# Side-chain replacements in a minibinder against a Spirochaetota nucleotidyltransferase domain-containing protein

Target sequence (possibly one domain of the protein): MNFGFTDRQKNLLKHILSKYIGSGAVIVYGSRANGKYTERSDVDLVIRGCNENSERLLLSIKDEIDESDFPFLVDIQYYESIKNPELINHINHVGKIIFECGKAH

Starting binder: QKIFYLLLKKGYSSVSQRYARKAVKLLIRVAENGTEEKLEKLAIRFKRPMWRRFLILALKQDKEIARKVLELVKGYDEPEYRPVKKVIENVLAQ

The two are predicted to dock like this:
């Protein structure tokens, strides 16, 4: 699944994420995960299993994405910080891993 | 040079300074190598209020960049570029 990205866009996003995330996985959810996106849809990302939970890390990722050639706006948060059970269920049902740091699952 | 003063403006919150820096960088990159992907990036951000505010401020600071960006955007007829063209034309008319 390409989430409405070209191969170059997907690889660029994964490259940037790999610089910041040393453990766990990044999951795409929302419209780009269930195929109901438009050309301008934001990219909804969640980090799961990361030892880091700082706001500064999220801001650094968003800044590098904004300063790259990746065209879409990205919203990123930590899975473990989510309180809304409906959002958790949505991520668990439609979420797709785009980047995984670590060994075989 | 003129875009540099946008980054030095005192009184901006840290959030505003981040948007100002990113808006200036985006416009410089579009002006230097305005690929279709960079123009799409510009159009997407132009619809968001905080991005648009600082993009407009940056365009007002450097009319050479504004002219170059307008020239590039004029190559596209999609409706999302119409507000971008209109704002830049207004900036250049002042």

All structures and binding outcomes here are predictions from computer-modelled interfaces, not measurements.

## Variant 1

In the binder, Lys22 forms salt bridges with target Asp63 and Asp66, Lys47 has no steady contact, and Trp51 rests against target Asp66. Are Lys22→Trp, Lys47→Trp and Trp51→Arg tolerated without loss of predicted affinity?

Prediction: No, affinity is lost, and the starting design stays. The variant cannot be placed reliably on the target. Removing a positive charge beside two aspartates may contribute, but the three replacements cannot be judged separately.

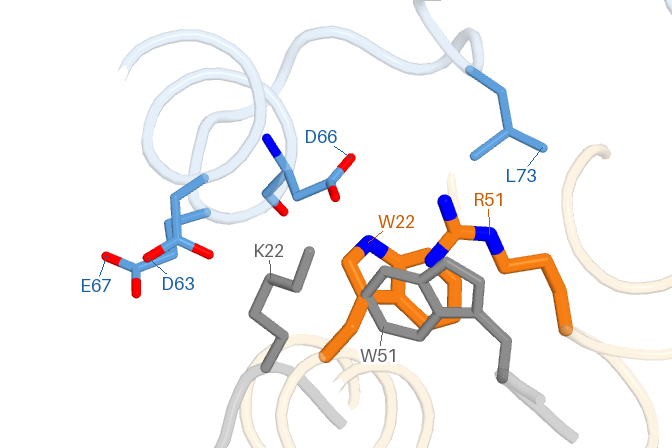
Binder Lys22→Trp and Trp51→Arg near target Asp63, Asp66 and Glu67, with old side chains gray, new ones orange and target residues blue. Dashes in these pictures mark polar contacts in a single prediction; only those that persist from model to model count as bonds in the text.

## Variant 2

Binder Arg45, in helix 3, pairs with target Asp66, hydrogen-bonds to the Pro71 backbone and touches Leu73. Binder Glu78, in a loop, has no steady partner. Do Arg45→Tyr and Glu78→Asp give a stronger or weaker modelled binder than the starting design?

Prediction: Stronger, and both are kept. Tyr45 hydrogen-bonds to target Asp66 and lies against it and Leu73, while Asp78 gains a salt bridge with target Arg40. A ring with a hydroxyl plausibly suits this partly polar, partly greasy patch, though either replacement could be responsible.

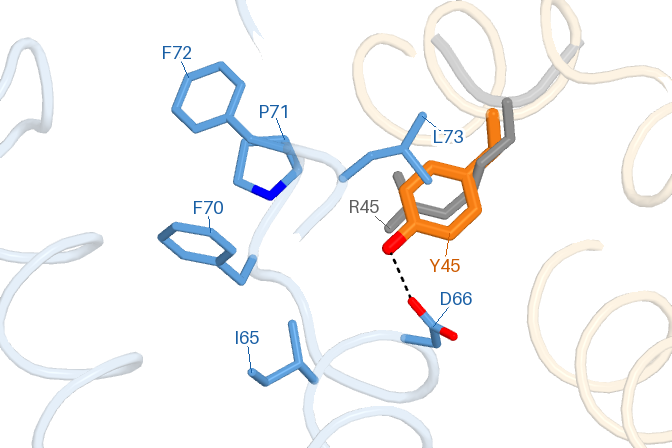
Binder Arg45→Tyr near target Asp66, Pro71 and Leu73.

## Variant 3

Binder Arg21, in helix 2, pairs with target Asp63 and Glu67. Binder Ile44, in helix 3, nestles against target Arg40, Pro71, Phe72 and Leu73. Are Arg21→Asn and Ile44→Phe expected to improve binding?

Prediction: No, binding is far worse, with no dependable bound arrangement, and variant 2 stays. Asparagine lacks arginine's charge and reach, and phenylalanine may be too bulky for the isoleucine's place.

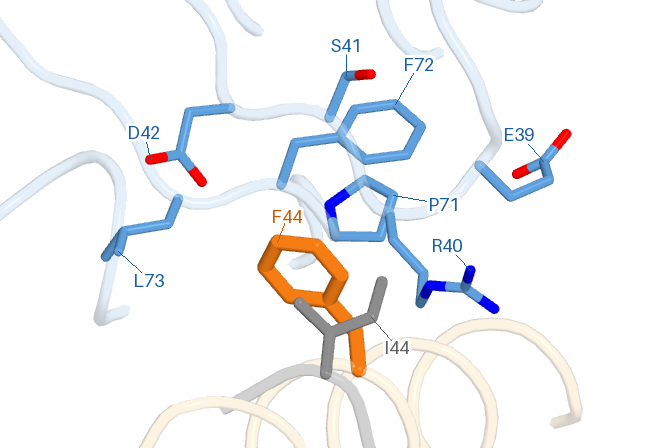
Binder Ile44→Phe near target Arg40, Pro71, Phe72 and Leu73.

## Variant 4

Binder Arg48, in the loop after helix 3, makes a salt bridge with target Asp42 and leans on Leu73. Say we introduce Arg48→Met: gain, loss or no real change in computed binding?

Prediction: A large loss, so it is discarded. The binder's position becomes uncertain. Methionine could still cover a leucine but cannot pair with an aspartate, which suggests that the positive charge matters here.

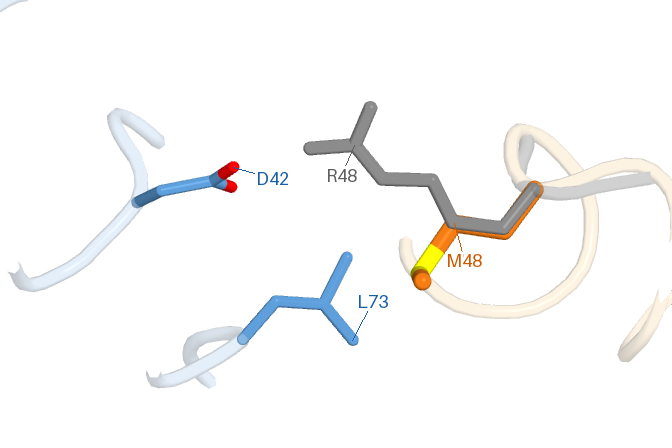
Binder Arg48→Met, laid onto the earlier design's pose, near target Asp42 and Leu73.

## Variant 5

Binder Ser16, in helix 2, has no steady contact, and Arg48 still meets target Asp42 and Leu73. How does predicted affinity change with Ser16→Glu and Arg48→Lys?

Prediction: It rises, and this becomes the best design so far. Lys48 retains both partners, consistent with a need for positive charge, and Glu16 finds none. The contacts do not explain the gain.

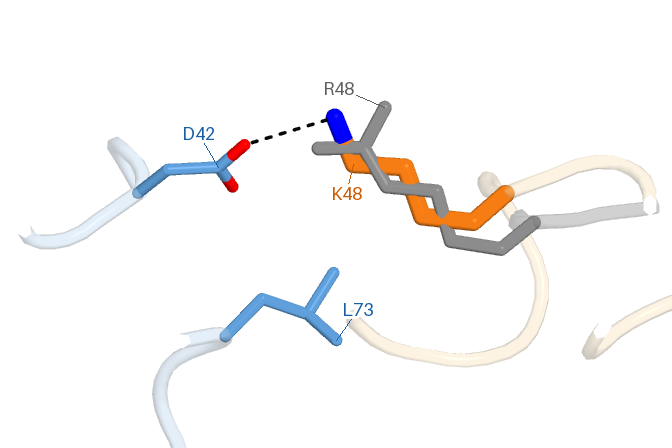
Binder Arg48→Lys near target Asp42 and Leu73.

## Variant 6

Binder Glu37, in helix 3, pairs with target Arg8, hydrogen-bonds to Gln9 and touches Pro71. With Glu37→Asn, does the modelled binder become less sticky toward the target?

Prediction: Yes, less sticky, and variant 5 stays. Asn37 only grazes target Gln9, Asp69 and Pro71. A neutral amide is probably a poorer partner than a carboxylate for the area around target Arg8 and Gln9.

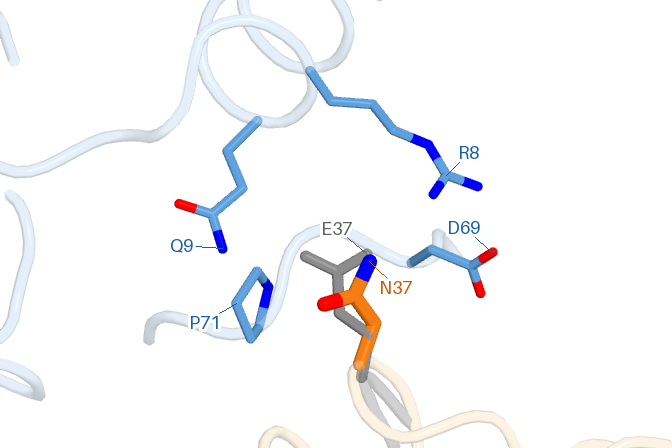
Binder Glu37→Asn near target Arg8, Gln9, Asp69 and Pro71.

## Variant 7

Binder Glu40, in helix 3, forms a salt bridge with the target's Arg40. Is Glu40→Gln tolerated without loss of predicted affinity?

Prediction: Yes, affinity is about unchanged, though the replacement is not adopted. Gln40 settles against target Pro71, and binder Asp78 also loses its bridge to target Arg40. The charge at binder position 40 appears dispensable, perhaps because packing compensates.

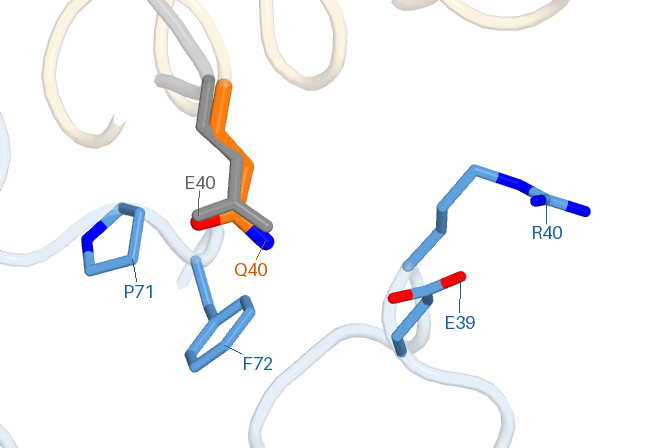
Binder Glu40→Gln near target Glu39, Arg40, Pro71 and Phe72.

## Variant 8

Binder Lys22 bridges to target Asp63 and Asp66, binder Glu40 to target Arg40, and binder Lys48 to target Asp42. Do Lys22→Ser, Glu40→Asp and Lys48→Glu give a stronger or weaker modelled binder than the best design so far?

Prediction: Much weaker, so variant 5 stays. Asp40 preserves its salt bridge, but Ser22 hardly reaches the target, and Glu48 keeps only its contact with target Leu73. Losing two positive charges that face acidic residues is the likely cost.

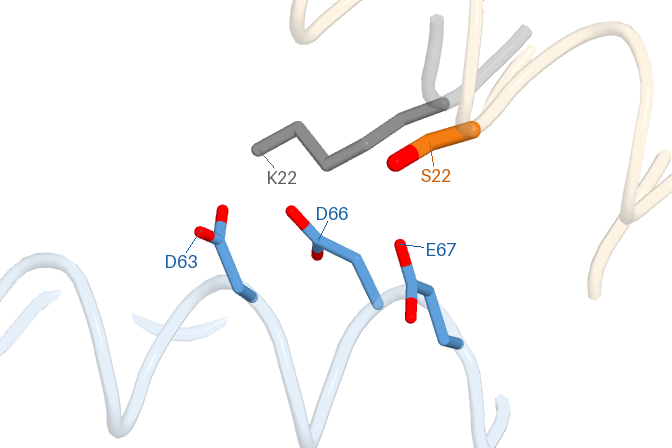
Binder Lys22→Ser near target Asp63, Asp66 and Glu67.

## Variant 9

Binder Lys38, in helix 3, pairs with target Asp69, while Tyr45 contacts target Asp66 and Leu73. Are Lys38→Met and Tyr45→Arg expected to improve binding?

Prediction: No, binding is worse, and neither is kept. Met38 merely brushes target Asp69. Arg45 recovers its original contacts, but binder Ile44 slips off target Pro71. The lost salt bridge at 38, the lost ring at 45, or both may be responsible.

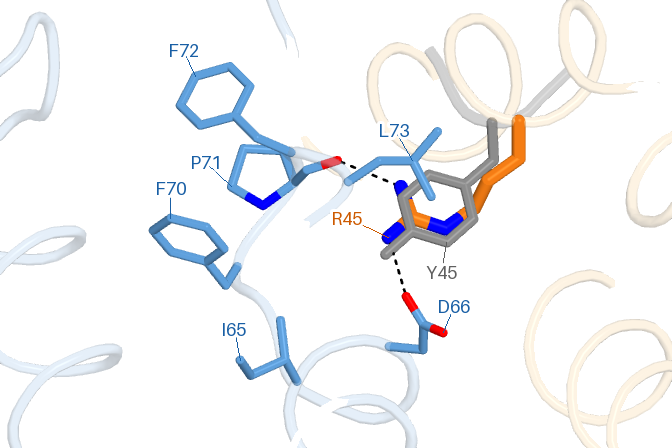
Binder Tyr45→Arg near target Asp66, Pro71 and Leu73.

## Variant 10

Binder Ile44 sits against target Arg40 and Pro71 through Leu73, and its neighbor Tyr45 hydrogen-bonds to target Asp66. Say we introduce Ile44→Pro and Tyr45→Met: gain, loss or no real change in computed binding?

Prediction: A large loss, with no trustworthy docking, and both are dropped. Proline lacks a backbone amide hydrogen and may distort helix 3, while methionine cannot replace the tyrosine's hydroxyl.

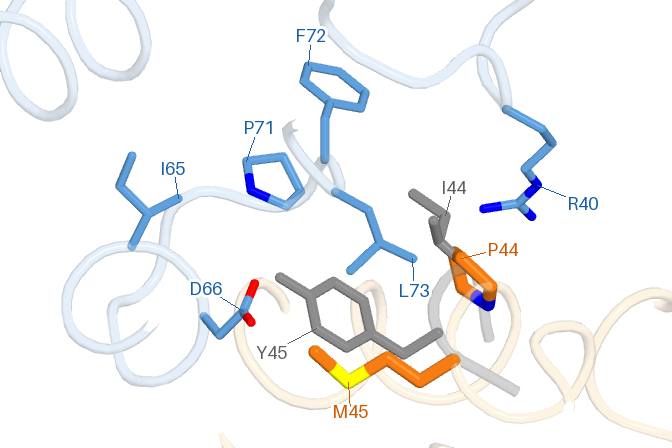
Binder Ile44→Pro and Tyr45→Met near target Asp66, Pro71, Phe72 and Leu73.

## Variant 11

Binder Arg29, in helix 2, pairs with target Asp69 and hydrogen-bonds to the backbone of Glu67 and Ser68. Binder Lys48 meets target Asp42 and Leu73. How does predicted affinity change with Arg29→Ser and Lys48→Leu?

Prediction: It falls sharply, and variant 5 stays. No reliable complex emerges. Both replacements remove a positive partner for a target aspartate, and variant 4 suggests that a neutral residue at 48 could be enough to explain the drop.

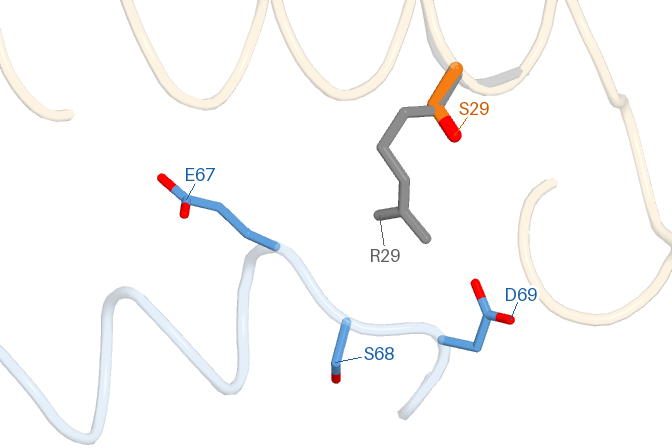
Binder Arg29→Ser, laid onto the earlier design's pose, near target Glu67, Ser68 and Asp69.

## Variant 12

In helix 2, binder Arg18 and Arg21 pair with target Asp63, and Arg18 also touches Leu59. Binder Glu37 engages target Arg8, Gln9 and Pro71. With Arg18→Leu, Arg21→Lys and Glu37→Lys, does the modelled binder become less sticky?

Prediction: Yes, far less sticky, and none is kept. Its placement is too uncertain to read contacts. Lys37 might repel target Arg8 and Leu18 cannot form a salt bridge, whereas Lys21 at least conserves charge.

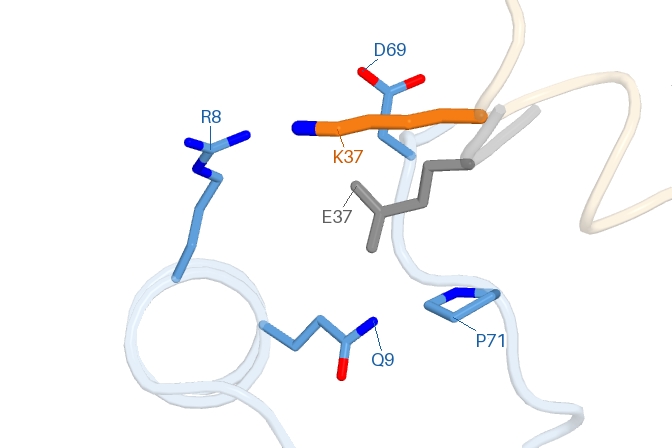
Binder Glu37→Lys near target Arg8, Gln9, Asp69 and Pro71.

## Variant 13

Binder Arg18 contacts target Leu59 and Asp63, and binder Glu40 pairs with target Arg40. Are Arg18→Gly and Glu40→Tyr tolerated without loss of predicted affinity?

Prediction: No, much affinity is lost, and variant 5 stays. Tyr40 hydrogen-bonds to target Glu39 and covers Pro71 and Phe72. Gly18 has no steady contact, however, and binder Lys22, Lys25 and Glu37 lose some packing. Glycine may loosen helix 2 as well as removing a charge, though the bulky tyrosine could share the blame.

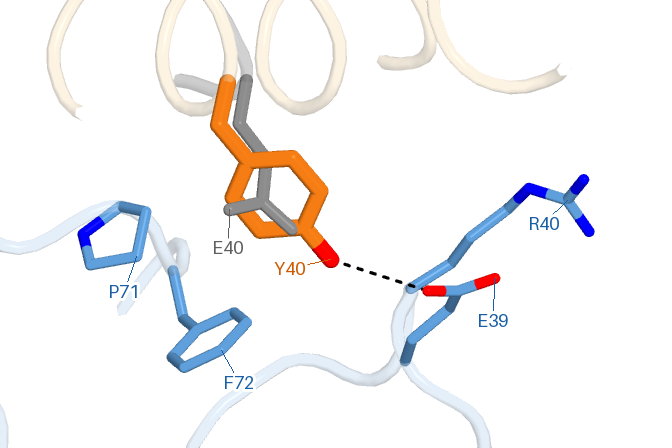
Binder Glu40→Tyr near target Glu39, Arg40, Pro71 and Phe72.

## Variant 14

Binder Ile44 lies against target Arg40 and Pro71 through Leu73, and binder Glu80, in helix 6, also touches target Arg40. Do Ile44→Phe and Glu80→Gln give a stronger or weaker modelled binder than the best design so far?

Prediction: Much weaker, with no convincing bound position, so both are discarded. Phe44 also appears in variant 3, which points toward crowding, but it is never tested alone. Neutralizing Glu80 beside an arginine may hurt too.

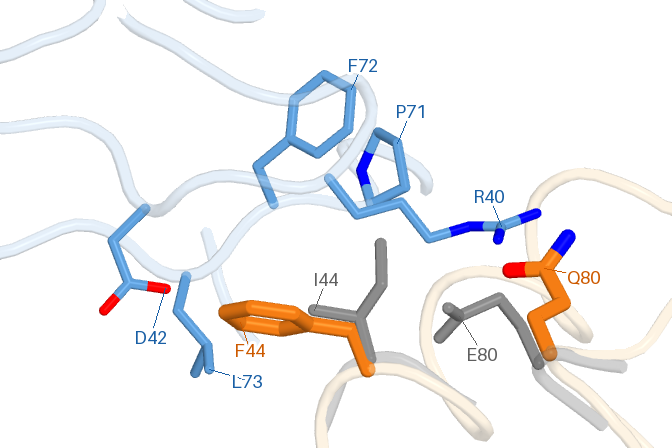
Binder Ile44→Phe and Glu80→Gln, laid onto the earlier design's pose, near target Arg40, Pro71, Phe72 and Leu73.

## Variant 15

Binder Lys38 rests against target Asp69 and forms a salt bridge with it. Is Lys38→Arg expected to improve binding?

Prediction: Yes, binding goes up, and this becomes the best design so far. Arg38 makes the same contacts, while binder Arg29 loses its hydrogen bond to the target's Glu67 backbone. The contacts alone do not explain the gain, though arginine's broad guanidinium group may grip the carboxylate better.

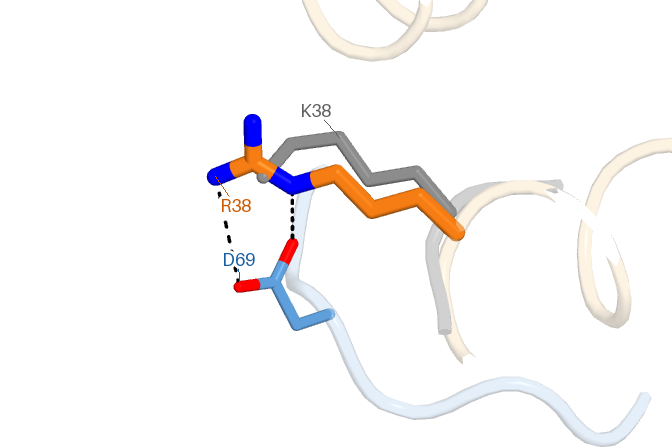
Binder Lys38→Arg near target Asp69.

## Variant 16

Binder Phe4, in helix 1, has no steady contact. Binder Glu37 meets target Gln9 and Pro71, and binder Glu40 pairs with target Arg40 but lies near the like-charged Glu39. Say we introduce Phe4→Tyr, Glu37→Asp and Glu40→Met: gain, loss or no real change in computed binding?

Prediction: A gain, and all three are kept. Tyr4 has no steady contact either. Asp37 keeps the charge and both partners, adding packing against target Gln9. Met40 lies across target Arg40, Pro71 and Phe72. Trading a partly repelled charge for flexible nonpolar packing may help, but no replacement is isolated.

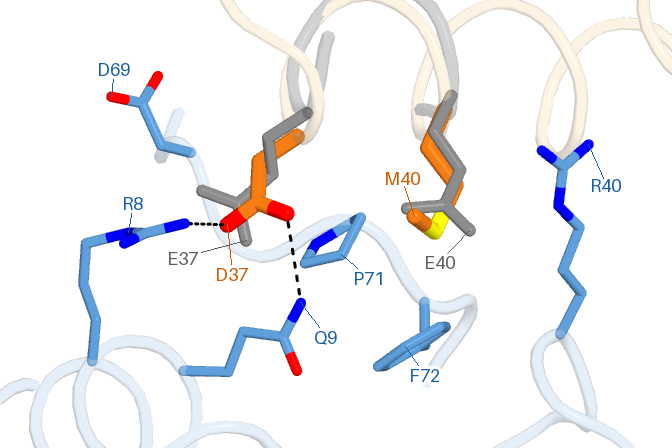
Binder Glu37→Asp and Glu40→Met near target Gln9, Arg40, Pro71 and Phe72.

## What the target wants from a binder

Variant 16 is the best overall, with a confidently modelled interface and predicted binding far better than the start. It carries Phe4→Tyr, Ser16→Glu, Glu37→Asp, Lys38→Arg, Glu40→Met, Arg45→Tyr, Arg48→Lys and Glu78→Asp.

Final binder: QKIYYLLLKKGYSSVEQRYARKAVKLLIRVAENGTEDRLMKLAIYFKKPMWRRFLILALKQDKEIARKVLELVKGYDDPEYRPVKKVIENVLAQ

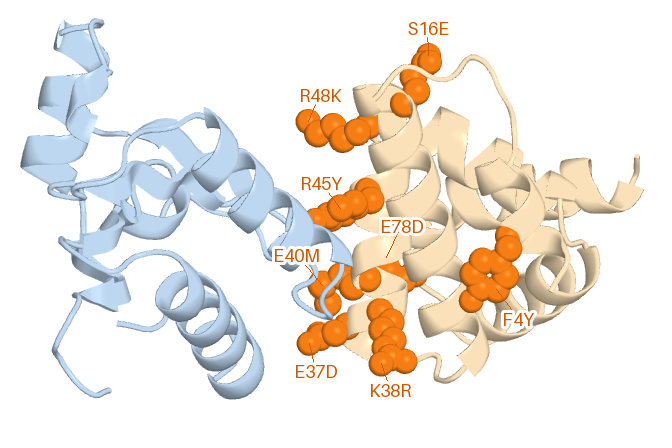
The final complex, with the target pale blue, the binder pale orange and side chains that differ from the start as orange spheres.

The predictions favor long, positive side chains facing the target's acidic residues. Binder Arg18, Arg21, Lys22 and Lys25 line target Asp63, Asp66 and Glu67. Binder Arg29 and Arg38 meet target Asp69, and binder Lys48 meets target Asp42. Binder Lys41, never varied, hydrogen-bonds to the target backbone at Ile65, Asp66, Ser68 and Phe70.

Against the target's Pro71–Leu73 stretch, they favor binder Met40, Ile44 and Tyr45, whose hydroxyl also reaches target Asp66. Acidic residues fit at the edges: binder Asp37 by target Gln9, and binder Asp78 and Glu80 by target Arg40.

Single replacements argue against methionine at binder position 48 and asparagine at 37, probably because each removes a charge. Combined replacements argue, less directly, against stripping positive charges from helix 2, placing glycine or proline in the contacting helices, or enlarging Ile44 to phenylalanine.